An aspartate, the last of a short run of them just ahead of a hydrophobic helix, was the most distinctive residue of the site, placing a negative charge beside exposed isoleucines and leucines. It belonged to the target, a response regulator from Cyclobacteriaceae, of which this sequence may be a single domain.

Target sequence: MRKTNINSIDHSLTNFPFMVNSSNSLKIILIDDDIILNLIHRKILNFIGFKGEVLDFNNGLQALNYINQEFQTTSTLNLTPTLIILDLEMPVLNGWEFLKSFGALDSCVKKQFKIIVSSSSTNVEDINNALQFEIVDEYISKPLTIEIIQRIVGGCKDW

Starting minibinder, 85 residues: MRRYKHYVRSSKGNWYVFVTDEDGNLLIVITVMDDGELVPNPLGGVDFDLDEDEDGFYFVYDFDGDYSLDELLEQVREDLKRLRQ

All structures and binding effects here were computed, and only experiments could confirm them. Each step made one mutation in the binder and was compared with the reference, the best design up to that point.

Step 1 made M1Q at the binder's first residue, where methionine had only grazed target N7. The mutation was predicted to be harmless, and the reference was kept. Glutamine found no lasting partner. Elsewhere, small changes appeared to cancel, such as a hydrogen bond to target D34 passing from binder S10 to S11.

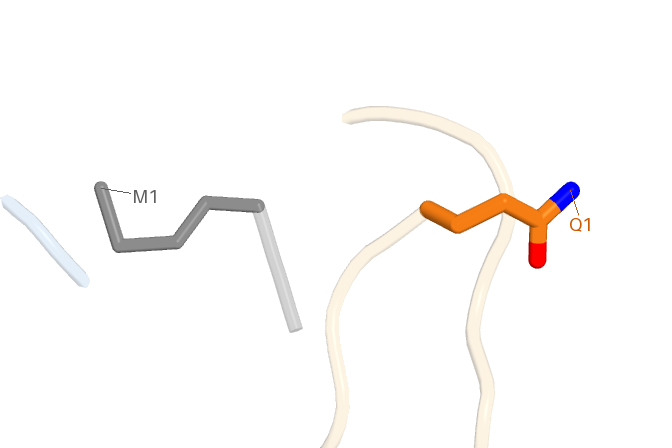
M1Q, with the old binder laid onto the new pose, the old side chain gray and the new one orange; target residues, blue in close-ups, were too distant to draw. These views use one predicted model apiece and draw its polar contacts as dashes; the text goes by what most predictions agree on, which may be fewer bonds.

Step 2, Y16V, replaced a tyrosine in the second strand that hydrogen-bonded to target D34 and lay against D34, I36, L37 and I40. The modelled interface deteriorated severely. No reliable binding arrangement emerged, probably because valine could neither cover the hydrophobic helix nor offer a hydroxyl to the aspartate.

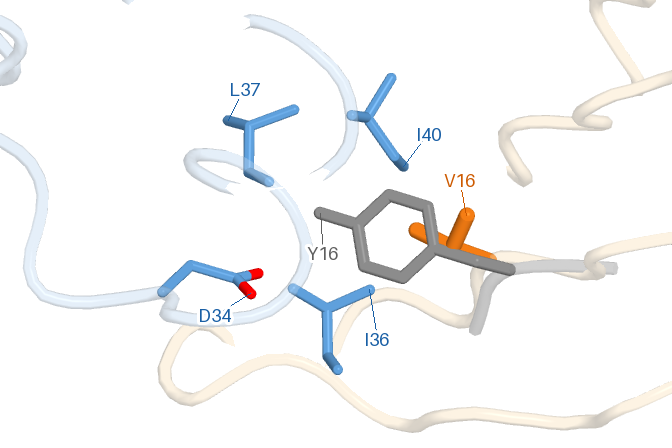
Y16V laid onto the earlier design's pose, with target D34, I36, L37 and I40.

Step 3 introduced M33Q in the third strand, where methionine rested on target P143. The modelled interface held level, and the mutation was not carried forward. Glutamine still met P143 and added a hydrogen bond to the backbone of target K142, which may only have repaid the cost of taking an amide out of water.

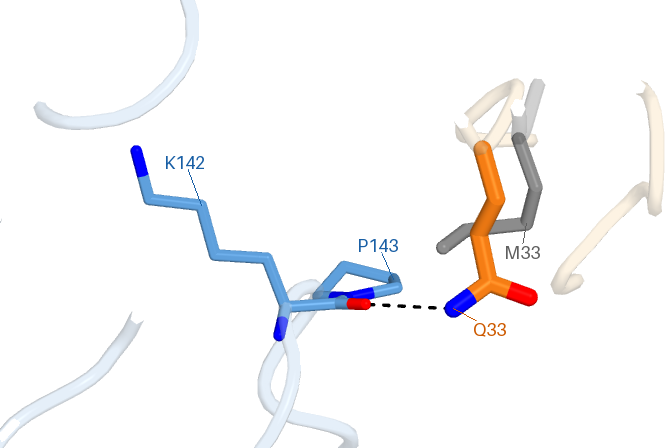
M33Q beside target K142 and P143.

Step 4, Y16I, returned to the tyrosine spanning target D34, I36, L37 and I40. This was predicted to be very harmful, again leaving no dependable placement of the binder. Isoleucine's extra carbon did not rescue what valine had lost, suggesting a need for the ring, the hydroxyl or both.

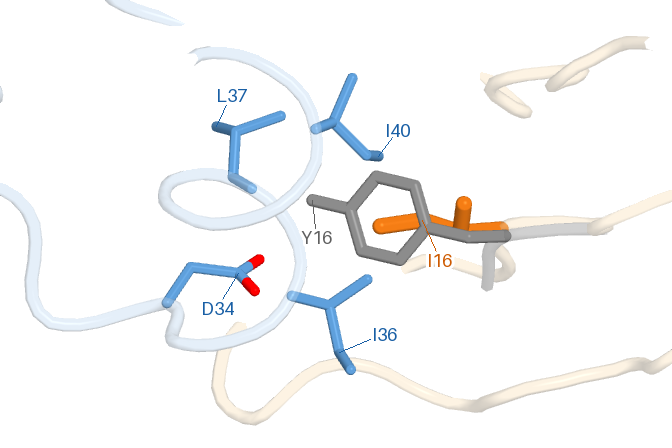
Y16I with target D34, I36, L37 and I40.

Step 5 put D66T into a binder loop, at an aspartate that leaned on target K3. The prediction was neutral, so the reference stood. Threonine merely brushed target N5 and N7, while binder I28 gained a contact with target I6 and binder P42 lost one with target L13. These contacts near the target's N-terminus seemed interchangeable.

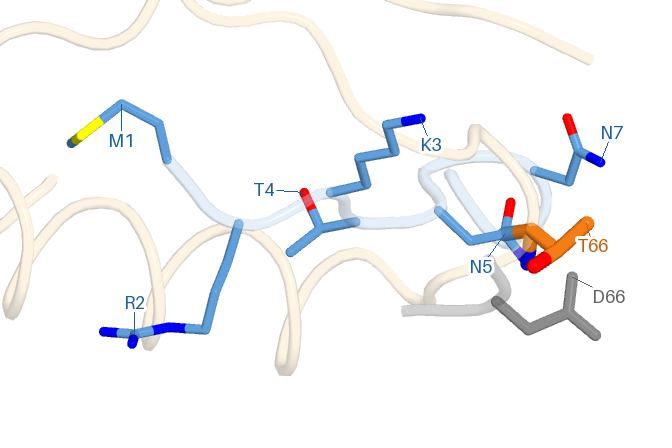
D66T near the target's N-terminal residues, including K3, N5 and N7.

Step 6, D64V, altered a fifth-strand aspartate with no persistent target contact. The modelled interface deteriorated sharply. Valine made no stable contact either, yet the binder sat in a different pose; the contacts did not explain why.

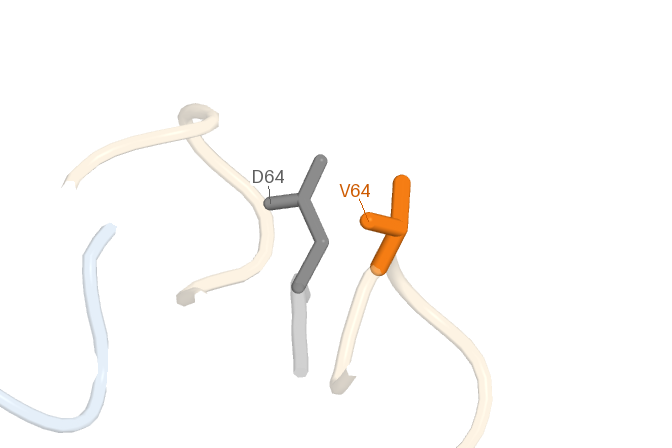
D64V, with the old binder overlaid on the new pose and no target residue near enough to draw.

Step 7 made L27S in the third strand, where leucine lightly touched target I6 and D10. It was predicted to be highly harmful. Serine held no target contact and the binder shifted, losing the packing of its F18, N41 and P42 on target I40, T145 and I9, respectively, although its F63 and L69 found new partners. Leucine may have supported the binder's own structure in a way a small polar residue could not.

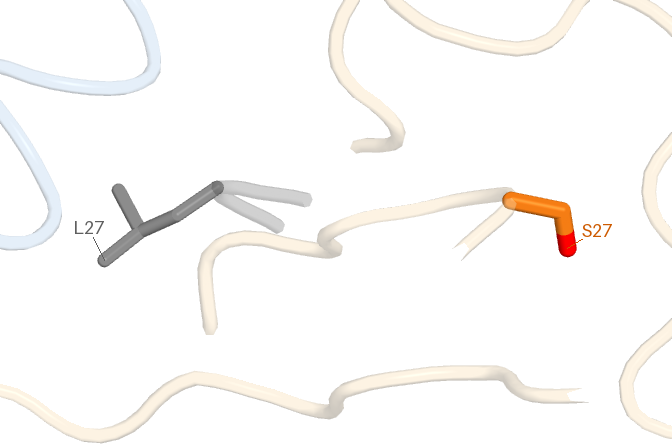
L27S, with the old binder laid onto the new pose and no target residue within drawing range.

Step 8, V46Q, changed a loop valine that sat against target F47. The modelled interface improved, and this variant became the reference. Glutamine exchanged F47 for packing against target K43 and N46, with hydrogen bonds to the K43 backbone and to N46; binder L26 also reached K43. A longer side chain ending in an amide apparently suited this polar stretch of the helix.

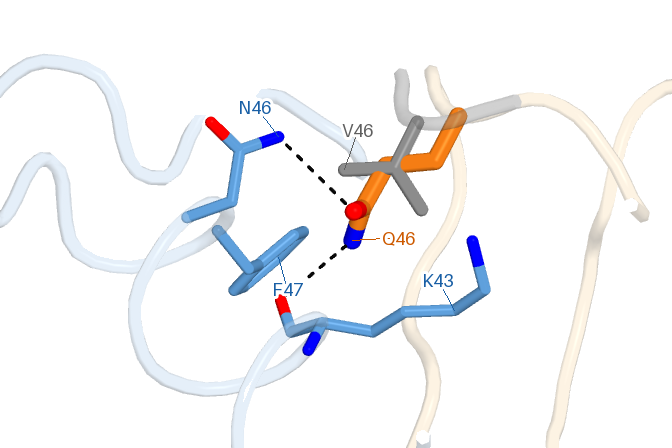
V46Q with target K43, N46 and F47.

Step 9 tested R3Y in the first strand, whose arginine hydrogen-bonded to target N7 in the new reference. Predicted to be harmless but no advance, it was set aside. Tyrosine settled on target I6, as did binder L27, and binder L69 met target I9. Hydrophobic contact seemed to replace the polar one at about equal value.

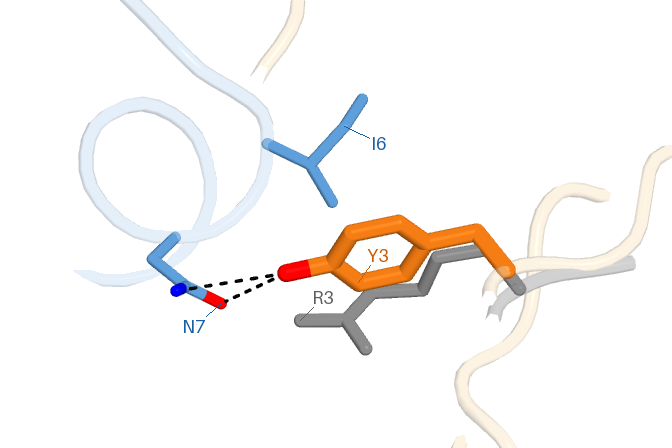
R3Y beside target I6 and N7.

Step 10, N41Q, lengthened a fourth-strand asparagine that touched target I146 and hydrogen-bonded to its backbone. The mutation was predicted to be helpful, making N41Q+V46Q the reference. Glutamine kept both interactions and also lay against target T145. Binder L50 gained target I36, while binder T31 drew back from target P143. The extra methylene plausibly let the amide reach the backbone with a closer fit alongside.

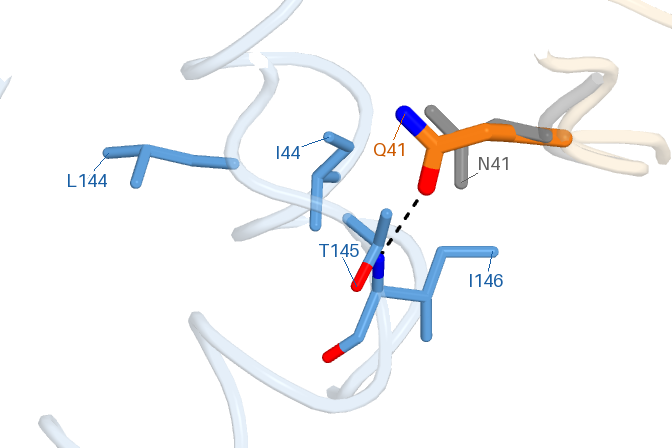
N41Q with target I44, L144, T145 and I146.

Step 11 made T31F at that third-strand threonine, now only skimming target P143. A large deterioration of the modelled interface followed. Phenylalanine reached target I40 and P143, but the binder moved: its V39 left P143, and its L43 contact and Q46 backbone-directed hydrogen bond with target K43 disappeared. The ring was probably too bulky for the space, and new contacts by binder F63 and L69 did not compensate.

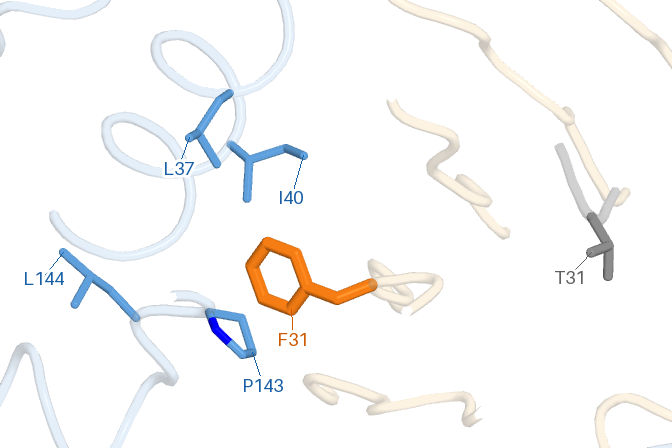
T31F with target L37, I40, P143 and L144, the old binder overlaid on the new pose.

Step 12, Q46S, shortened the glutamine that packed against and hydrogen-bonded to target K43 and N46. It was predicted to be strongly harmful. Serine scarcely reached K43, and binder L43 lost that residue too. Polarity alone appeared insufficient without the length to span the gap.

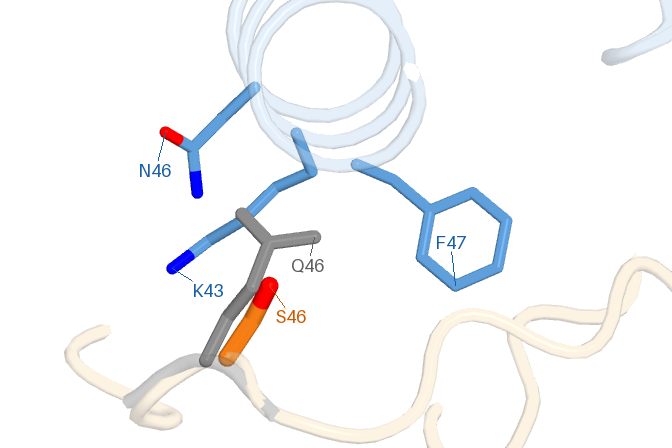
Q46S with target K43, N46 and F47.

Step 13 placed P42W in the fourth strand, where proline made only glancing contact with target F47 and I146. The modelled interface neither improved nor deteriorated, and proline stayed. Tryptophan lay on target I9 and F47, so there seemed to be room for bulk here but little reward for it.

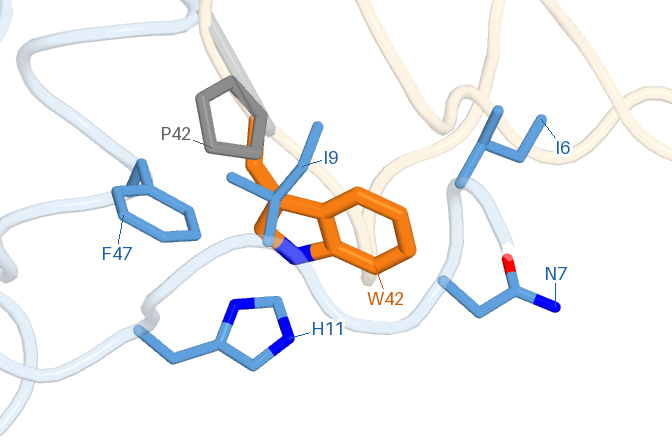
P42W with target residues including I9 and F47, the old binder laid onto the new pose.

Step 14, S11H, enlarged a loop serine that just reached target D33. The modelled interface deteriorated. Histidine hydrogen-bonded to D33 and its backbone and packed against target D33 and D34, but the pose shifted. Binder V8 and S10 came off target I36, and S10 lost its hydrogen bond to D34, suggesting that the new interactions cost more than they supplied.

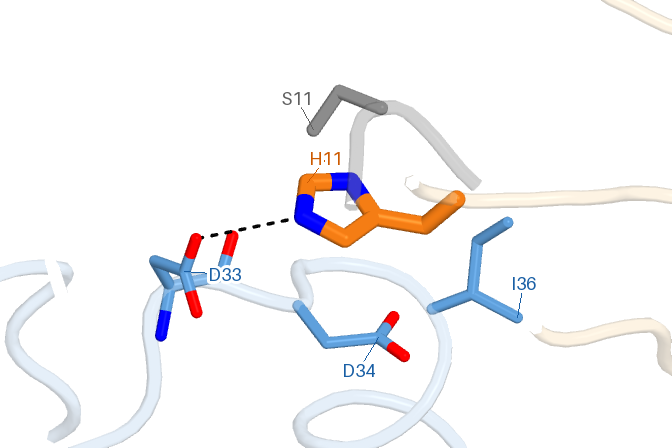
S11H with target D33, D34 and I36.

Step 15 made K12R in the same loop. Lysine formed salt bridges with target D32, D33 and D87, touched D33 and D34, and hydrogen-bonded to the E89 backbone, close to the like charge of target K142. The exchange was predicted to be harmless, and lysine was retained. Arginine reproduced everything but the packing on D33, so the acidic cluster appeared to accept either positive side chain.

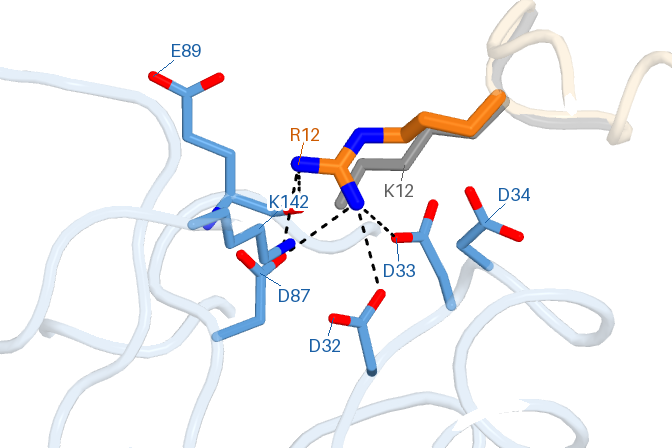
K12R with target D32, D33, D34, D87, E89 and K142, the old binder overlaid on the new pose.

Step 16, Q46R, again replaced the glutamine bonded to target N46 and the K43 backbone. This was predicted to be harmful. Arginine found no stable partner, and in the shifted pose binder L43 and D47 lost interactions with K43, while binder L50 left target I36. Its size, or repulsion from K43, may have kept it out of the place glutamine had filled.

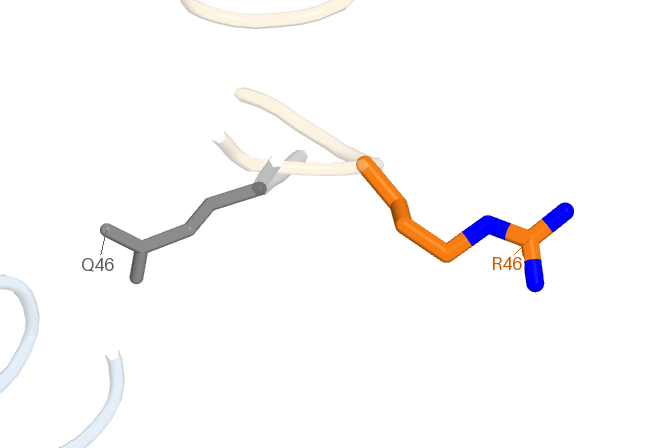
Q46R, with the old binder laid onto the new pose and no target residue close enough to show.

Step 17 introduced V8F at a first-strand valine resting on target I36. The modelled interface came out about even, leaving the reference in place. Phenylalanine met the same isoleucine, so its added bulk seemed to buy little. The binder gained contacts with target N5, N7 and I9, while its K12 stopped packing on target D34.

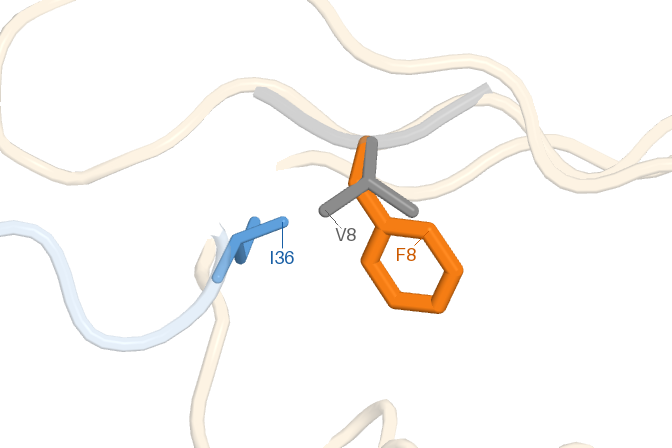
V8F with target I36, the old binder overlaid on the new pose.

The best design overall was N41Q+V46Q, predicted to be far better than the start, with a confidently modelled interface.

Final sequence: MRRYKHYVRSSKGNWYVFVTDEDGNLLIVITVMDDGELVPQPLGGQDFDLDEDEDGFYFVYDFDGDYSLDELLEQVREDLKRLRQ

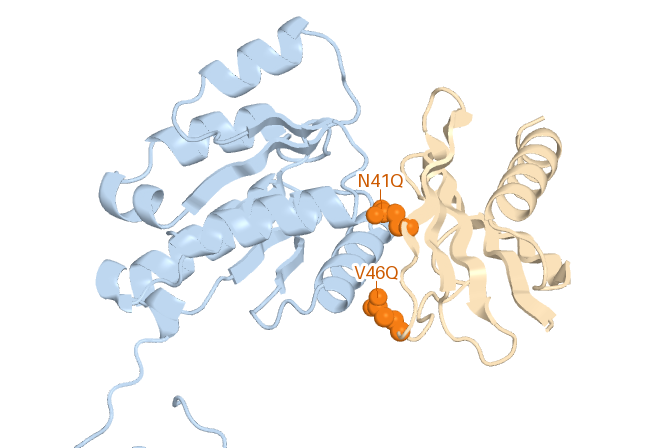
The whole final complex, with the target pale blue, the binder pale orange and the side chains changed by N41Q+V46Q as orange spheres.

The predictions favored a binder that met both the target's acidic loops and its adjoining helix. At the acidic end, that meant lysine or arginine at binder position 12, facing target D32, D33 and D87, with small hydrogen-bonding residues at 10 and 14 for target D34. Tyrosine at 16 linked D34 to the hydrophobic patch of target I36, L37 and I40, with binder V8, F18, V29 and L50 adding cover. Binder M33 and V39 rested on target P143, and binder L43 lay among target K43, I44, F47 and I146. Glutamine was preferred at 41, reaching the target I146 backbone, and at 46, where its length and neutral amide seemed to suit target K43 and N46 better than valine, serine or arginine.

The predictions disfavored branched aliphatic replacements for binder Y16, rings at 11 and 31, and L27S and D64V, even though those two positions hardly met the target. Added contacts were no guarantee of a predicted gain; the favored ones left the binder seated where it was.